The target was an ArsR family transcriptional regulator from Haloferax.

Target sequence: MARETLDHETTTRTSRIDDVFEALSNPYRRQLLFALEERNRTRNGSFAPFEVFTEGRDDDGDGVDSTQIELVHVHLPKLSNLGFIDWNRETNEISTGSEWNEIEPLLQLLLTHRDELPVG

Starting minibinder: SLAALLRVPRMAMKILFTPMPPKEMKKAMKDLKKLTEKELKNATSEKDKEAFREIIRILQDAINDPNMTQEDLGKAMIRVLYILRKAMN

All structures and outcomes described here were computed, and none was measured in an experiment.

The first variant had valine in place of Ala76. The prediction was that, if tested, it would come out behind the reference, meaning the best design so far, here the starting binder. Neither side chain at this helix 4 position made steady contact with the target, so the contacts did not explain the loss. Valine's branched side chain may have suited the helix less well.

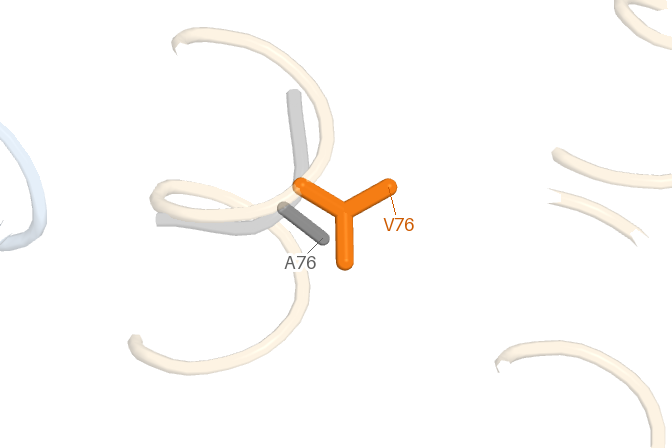
Valine (orange) in place of binder Ala76 (gray), with no target residue (otherwise blue) near enough to be drawn. In every panel, a dashed line is a polar contact in that particular model; the description keeps to bonds found in a majority of the models.

For leucine in place of Lys14, threonine in place of both Glu71 and Gly74, and methionine in place of Leu81, the computed binding call was a large loss. The variant could not be placed reliably on the target. Binder Glu71 had formed a hydrogen bond with target Asn26 and a salt bridge with target Arg29, while the other three residues had only grazed the surface. That made its removal a suspect, though not an isolated cause.

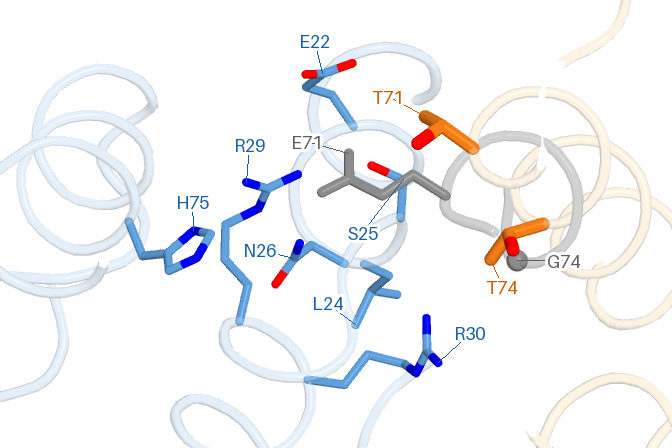
Threonine in place of binder Glu71 and Gly74, near target Ser25, Asn26, Arg29 and Arg30.

The variant with methionine in place of Phe17, glutamine in place of Glu71, asparagine in place of Lys75 and phenylalanine in place of Leu81 was predicted to lose much of its affinity. No dependable bound arrangement emerged. The edits removed the charges that had paired with target Arg29 and Glu22, along with the ring that had rested against target Phe34, Arg114 and Leu117. Any of these losses could have contributed.

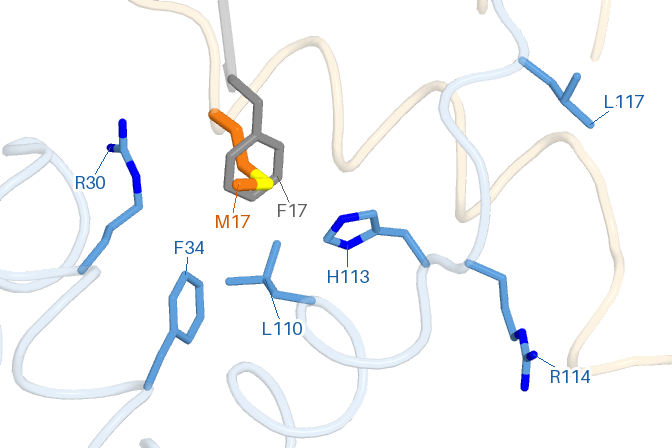
Methionine in place of binder Phe17, near target Phe34, Leu110, Arg114 and Leu117.

With histidine in place of Gln70, glutamine in place of Lys75, threonine in place of Arg79 and phenylalanine in place of Tyr82, the binder was expected to grip the target far worse. Its position in the complex became uncertain. In the reference, binder Lys75, Arg79 and Tyr82 had all gathered around target Phe21, and the lysine had also paired with target Glu22. Changing them together probably disrupted this face of helix 4.

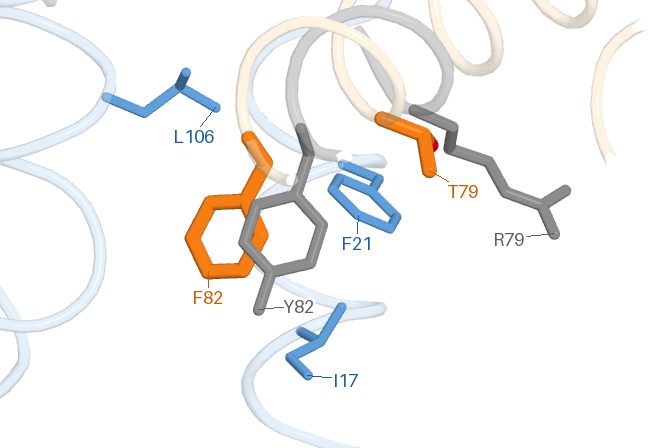
Phenylalanine in place of binder Tyr82 and threonine in place of Arg79, with target Ile17, Phe21 and Leu106.

Modelling indicated that tyrosine in place of Phe17 weakened the interface. The new ring, on helix 1, still lay against target Phe34 but no longer against Arg114 or Leu117. A new contact between binder Tyr82 and target Leu106 did not compensate. The added hydroxyl may have been awkward to accommodate in this largely nonpolar patch.

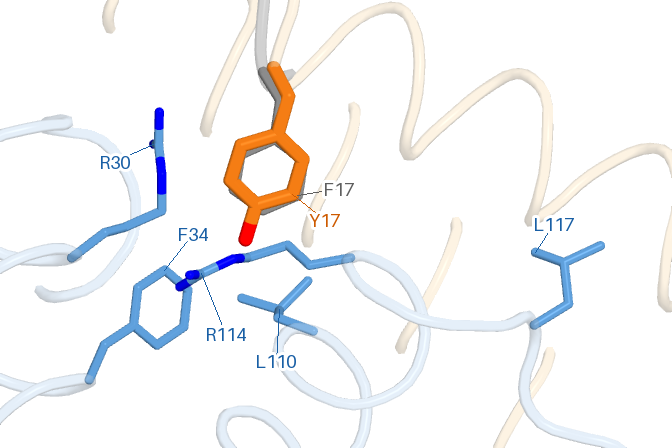
Tyrosine in place of binder Phe17, beside target Phe34, Arg114 and Leu117.

If tested, leucine in place of Glu71 was expected to finish behind the reference. Leucine could keep neither the salt bridge to target Arg29 nor the hydrogen bond to Asn26, and it met target Phe21 instead as the whole binder shifted. New contacts appeared, including binder Pro9 with target Leu109, but binder Leu16 lost its packing against target Arg30, and binder Phe17 left target Phe34 and Arg114. The glutamate's polar bonds seemed to help hold the binder in register.

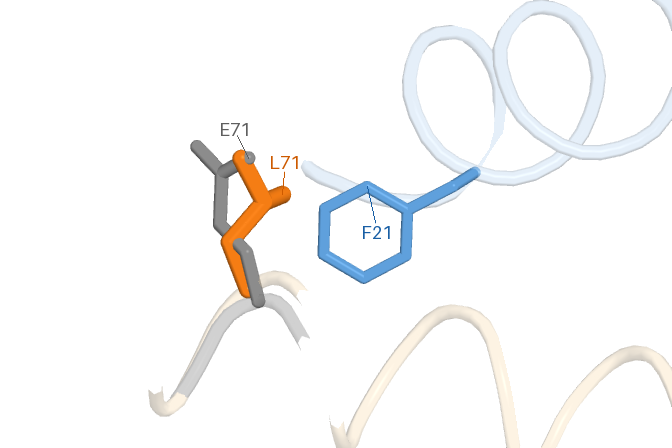
Leucine in place of binder Glu71, with target Phe21 and the old binder laid onto the new pose.

The computed binding call for tryptophan in place of Phe17 was essentially no change. The larger ring kept target Phe34 and Arg114 while giving up Leu117, and binder Lys75 gained packing against target Glu22. The site apparently had room for a bigger aromatic group without rewarding it, and the starting binder remained the reference.

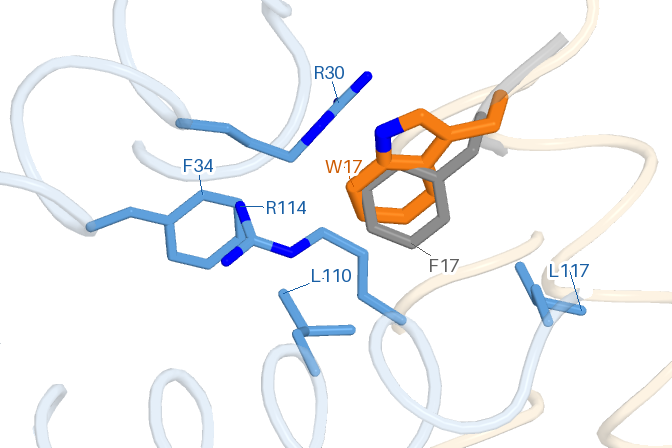
Tryptophan in place of binder Phe17, beside target Phe34, Arg114 and Leu117.

The variant with asparagine in place of Gly74 was predicted to gain affinity. Glycine, on helix 4, had hardly reached target Ser25, whereas asparagine settled against it and formed a hydrogen bond to its backbone. Filling that gap with a small polar group appeared to outweigh a lost contact between binder Ile78 and target Leu110. This variant became the reference.

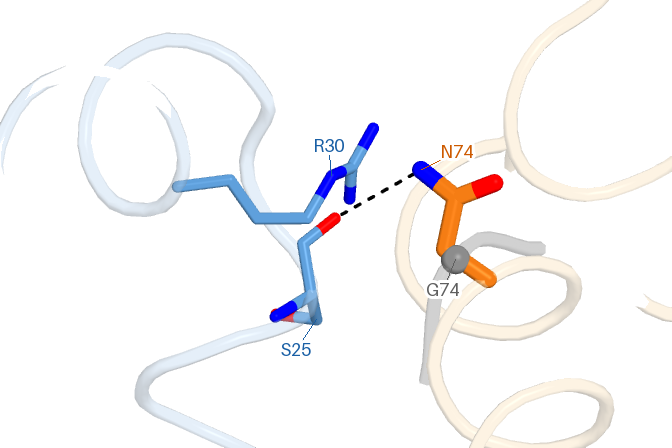
Asparagine in place of binder Gly74, with target Ser25 and Arg30.

With tyrosine in place of Arg10, the binder's modelled grip on the target was far worse. The variant had no trustworthy docked position, yet this helix 1 arginine had made no lasting contact with the target, so the contacts offered no explanation. Its positive charge might have complemented the acidic target from a distance.

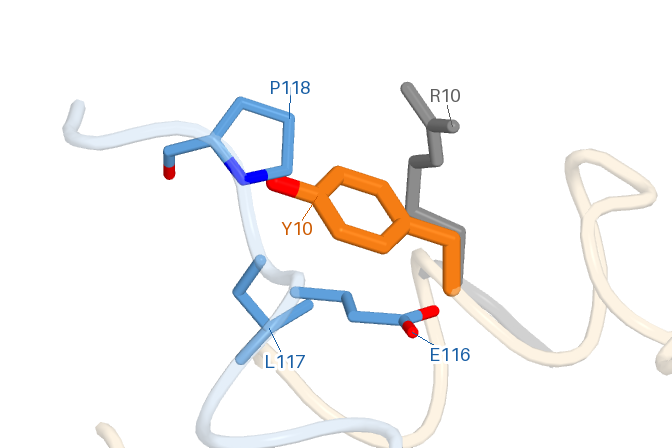
Tyrosine in place of binder Arg10, laid onto the earlier design's pose near target Glu116, Leu117 and Pro118.

According to the model, phenylalanine in place of Leu2 strengthened the interface. Leucine, in the binder's N-terminal loop, had lacked a steady partner, while the ring reached target Leu109. Binder Ser1 also gained a hydrogen bond to target Glu116, binder Ala3 met target His113, and binder Leu16 met target Leu110. The larger hydrophobic group may have drawn the loop onto this target helix. The edit was carried forward.

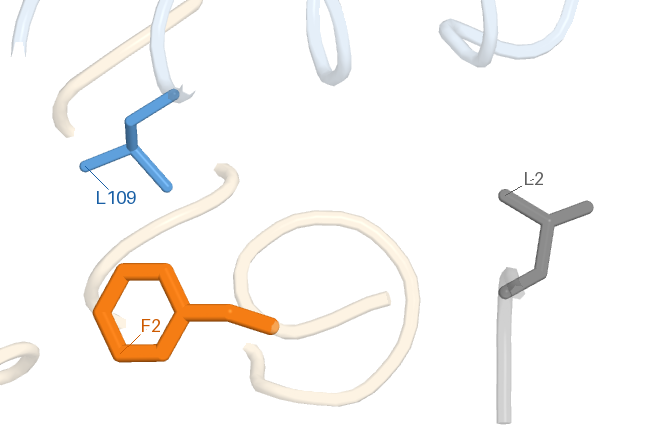
Phenylalanine in place of binder Leu2, with target Leu109 and the old binder laid onto the new pose.

A variant combining arginine in place of Lys14, serine in place of Asn74, leucine in place of Ile78 and lysine in place of Arg85 was expected to come out ahead of the reference if tested. Binder Leu78 kept target Phe21 and Leu24 and exchanged Leu106 for Leu110, which binder Phe17 now also touched. Binder Lys85 lay against target Pro105 and Leu109, which arginine had only brushed. Binder Ser74 stayed against target Ser25 without the backbone hydrogen bond, and binder Arg14 just grazed target Leu117.

The recent contacts of binder Ser1 and Ala3 disappeared. Better nonpolar packing plausibly outweighed these losses, although no single edit could be credited. All four entered the new reference.

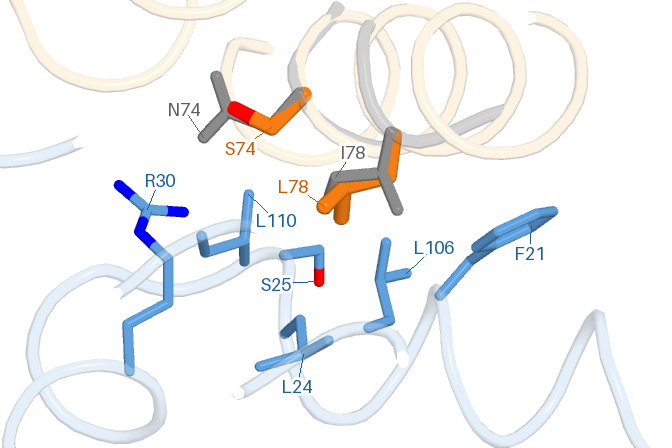
Leucine in place of binder Ile78 and serine in place of Asn74, near target Phe21, Leu24, Ser25 and Leu110.

For the reversion to leucine in place of Phe2, the predicted binding call was little or no change. The ring, by then resting on target His113, gave way to a side chain with no steady partner. Binder Leu16 lost its contacts with target Arg30, while binder Arg10 reached target Leu117. The earlier benefit of phenylalanine thus seemed to depend on the surrounding sequence. The reference kept Phe2.

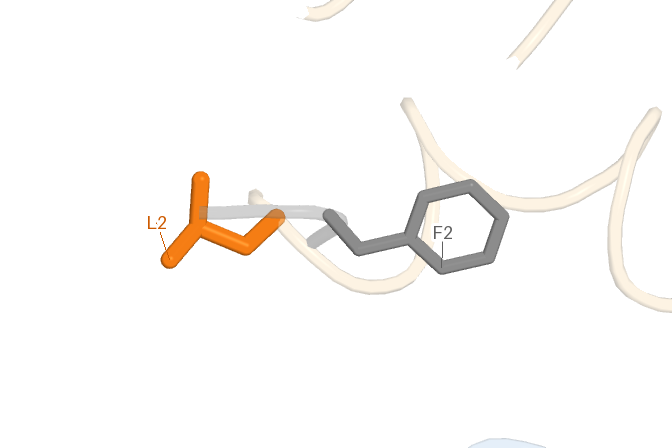
Leucine in place of binder Phe2, with the old binder laid onto the new pose and no target residue close enough to draw.

The variant with glutamine in place of Leu81 was predicted to lose a great deal of affinity. This helix 4 leucine had only skimmed target Leu109 and Leu110, and glutamine still skimmed the former. Binder Glu71 lost a hydrogen bond to target Ser25, and binder Phe17 regained target Arg114. Such modest changes hardly explained so large a drop. A polar amide may have been costly in a sheltered spot, or may have disturbed the binder's own packing.

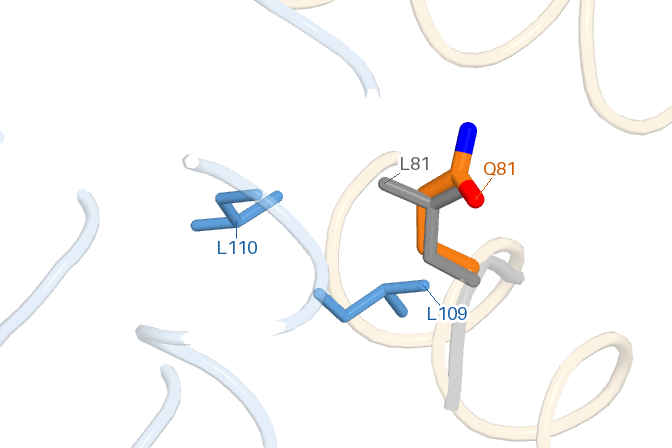
Glutamine in place of binder Leu81, with target Leu109 and Leu110.

With tyrosine in place of Phe2, glutamine in place of Met13, alanine in place of Phe17 and arginine in place of Lys75, the computed grip was much poorer. Binder Tyr2 and Ala17 had no stable target contacts, and binder Gln13 kept target Leu110 but traded His113 for Arg114. Binder Arg75 preserved the salt bridge to target Glu22 while losing Phe21. Despite a few new contacts elsewhere, the loss of hydrophobic bulk from helix 1 was a likely contributor.

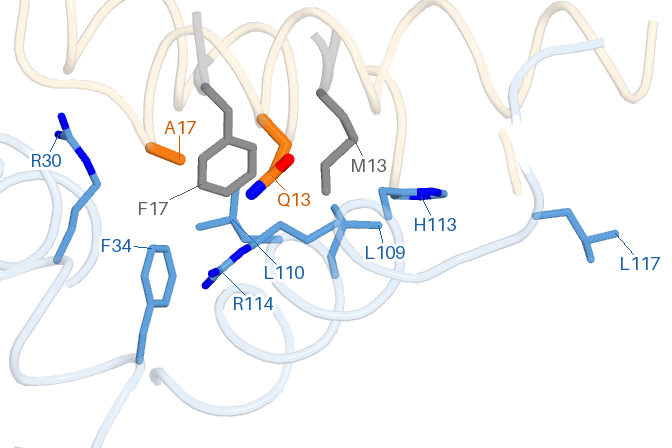
Glutamine in place of binder Met13 and alanine in place of Phe17, near target Phe34, Leu110, His113 and Arg114.

The model suggested that valine in place of Arg14, phenylalanine in place of both Leu78 and Tyr82, and tyrosine in place of Lys85 greatly weakened the interface. Binder Val14 reached target Pro118, but binder Phe82 lost target Ile17 and binder Tyr85 lost target Pro105. Binder Phe78 extended to target Arg30, which no longer packed against binder Leu16 or made their backbone hydrogen bond. The bulkier ring may have crowded that arginine, though its effect was not isolated.

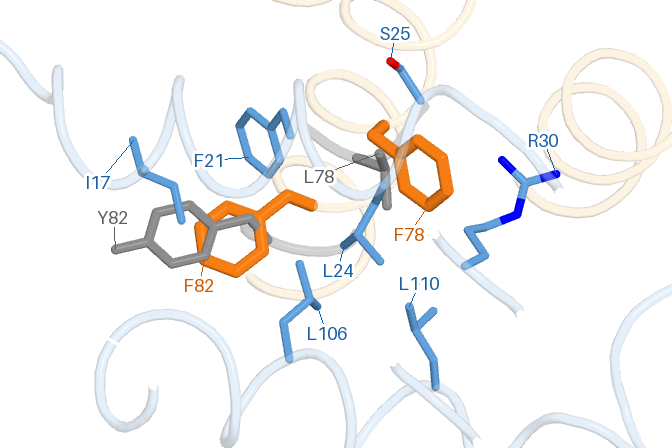
Phenylalanine in place of binder Leu78 and Tyr82, near target Ile17, Phe21, Leu24 and Arg30.

If tested together, methionine in place of Phe17, aspartate in place of both Thr44 and Ser74, and lysine in place of Arg79 were expected to fall far behind the reference. Binder Met17 retained only target Phe34, binder Lys79 lacked the arginine's salt bridge to target Asp18, and binder loop position 44 still had no steady partner. Binder Asp74 formed a salt bridge with target Arg30, which again parted from binder Leu16. The new charge pair apparently could not offset the combined losses.

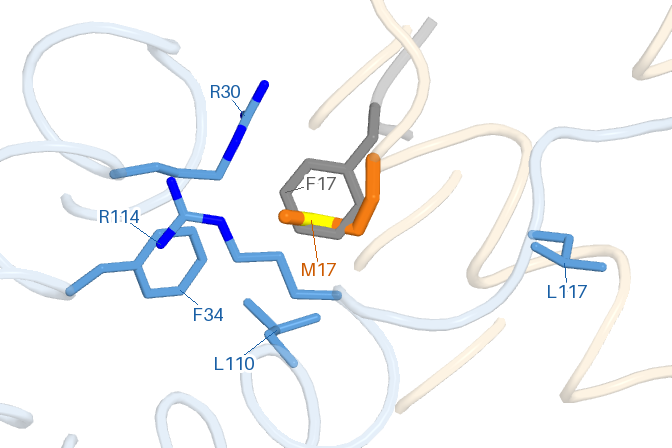
Methionine in place of binder Phe17, with target Arg30, Phe34, Leu110 and Leu117.

The computed binding call for aspartate in place of Glu71 was a loss. Aspartate still lay against target Ser25 and Asn26 and hydrogen-bonded to the latter, but the salt bridge to target Arg29 and the hydrogen bond to Ser25 were gone. With the charge unchanged and the side chain one carbon shorter, reach seemed to matter more than relief from the nearby like charge of target Glu22.

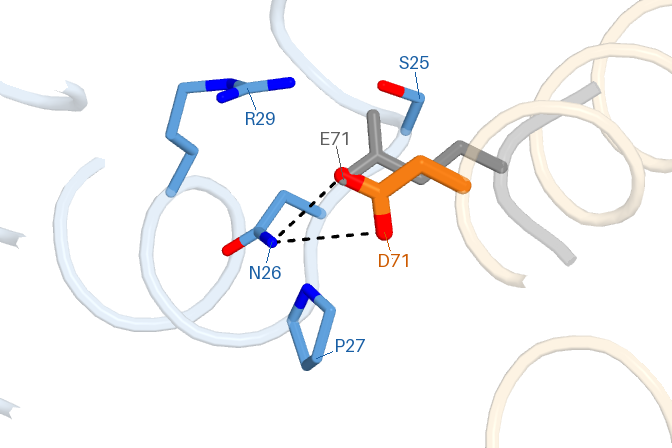
Aspartate in place of binder Glu71, with target Ser25, Asn26, Pro27 and Arg29.

The variant with phenylalanine in place of Leu16, aspartate in place of both Phe17 and Glu71, and glutamate in place of Arg79 was predicted to suffer a steep drop in affinity. Its placement was too uncertain for new contacts to be read. Beyond shortening binder Glu71, already unfavorable alone, it put an acid where a ring had met hydrophobic residues and reversed the charge facing target Asp18. Both plausibly added to the penalty.

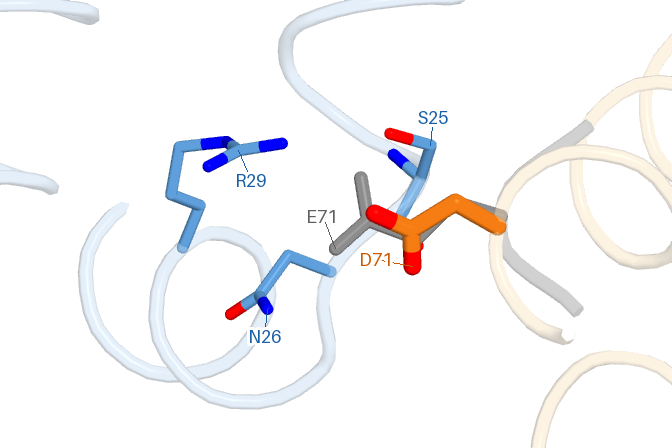
Aspartate in place of binder Glu71, near target Ser25, Asn26 and Arg29.

With tryptophan in place of Arg14, leucine in place of Glu71, arginine in place of Lys75 and methionine in place of Tyr82, the binder was expected to hold the target far less well. No convincing complex was obtained. Leucine at binder position 71 had already fared poorly alone, and removing the ring that had covered target Ile17 and Phe21 may have compounded the damage.

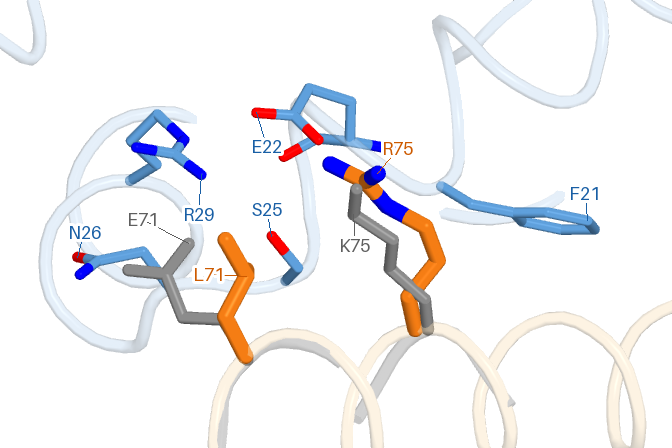
Leucine in place of binder Glu71 and arginine in place of Lys75, laid onto the earlier design's pose near target Phe21, Glu22, Asn26 and Arg29.

The best design overall carried phenylalanine in place of Leu2, arginine in place of Lys14, serine in place of Gly74, leucine in place of Ile78 and lysine in place of Arg85. It was predicted to bind far better than the starting binder, and its interface was modelled with confidence.

Final minibinder: SFAALLRVPRMAMRILFTPMPPKEMKKAMKDLKKLTEKELKNATSEKDKEAFREIIRILQDAINDPNMTQEDLSKAMLRVLYILKKAMN

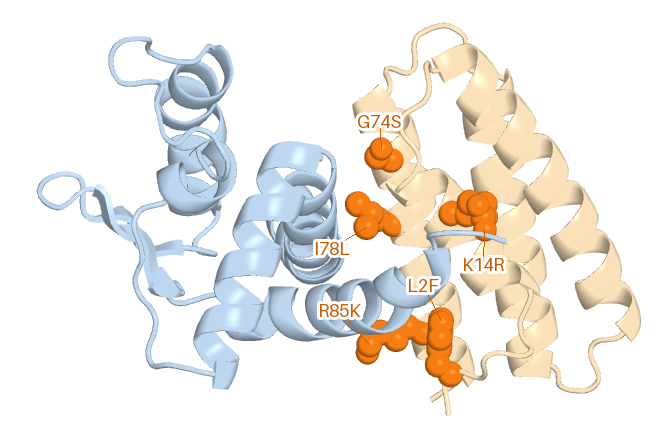
The whole final complex, with the target pale blue, the binder pale orange and the side chains that differ from the start as orange spheres.

The predictions favored hydrophobic packing from two binder helices, bordered by well-placed polar groups. On helix 1, that meant Met13 against target Leu110 and His113, Leu16 against target Arg30, and phenylalanine at position 17 against target Phe34, with tryptophan tolerated. On helix 4, Leu78 and Tyr82 together covered target Ile17, Phe21, Leu24 and Leu110, and binder Lys85 lay along target Pro105 and Leu109. The preferred polar residues were a glutamate at binder position 71, long enough to reach target Arg29, a small neutral side chain at 74 beside target Ser25, and long basic side chains at 75 and 79 facing target Glu22 and Asp18. Phenylalanine at binder position 2 helped in one setting but was dispensable in another.

The predictions disfavored shortening binder Glu71 or making it hydrophobic, adding a hydroxyl to Phe17, and putting glutamine in place of Leu81. They also favored keeping binder Arg10 and Ala76, where edits were costly even though neither residue had steadily touched the target.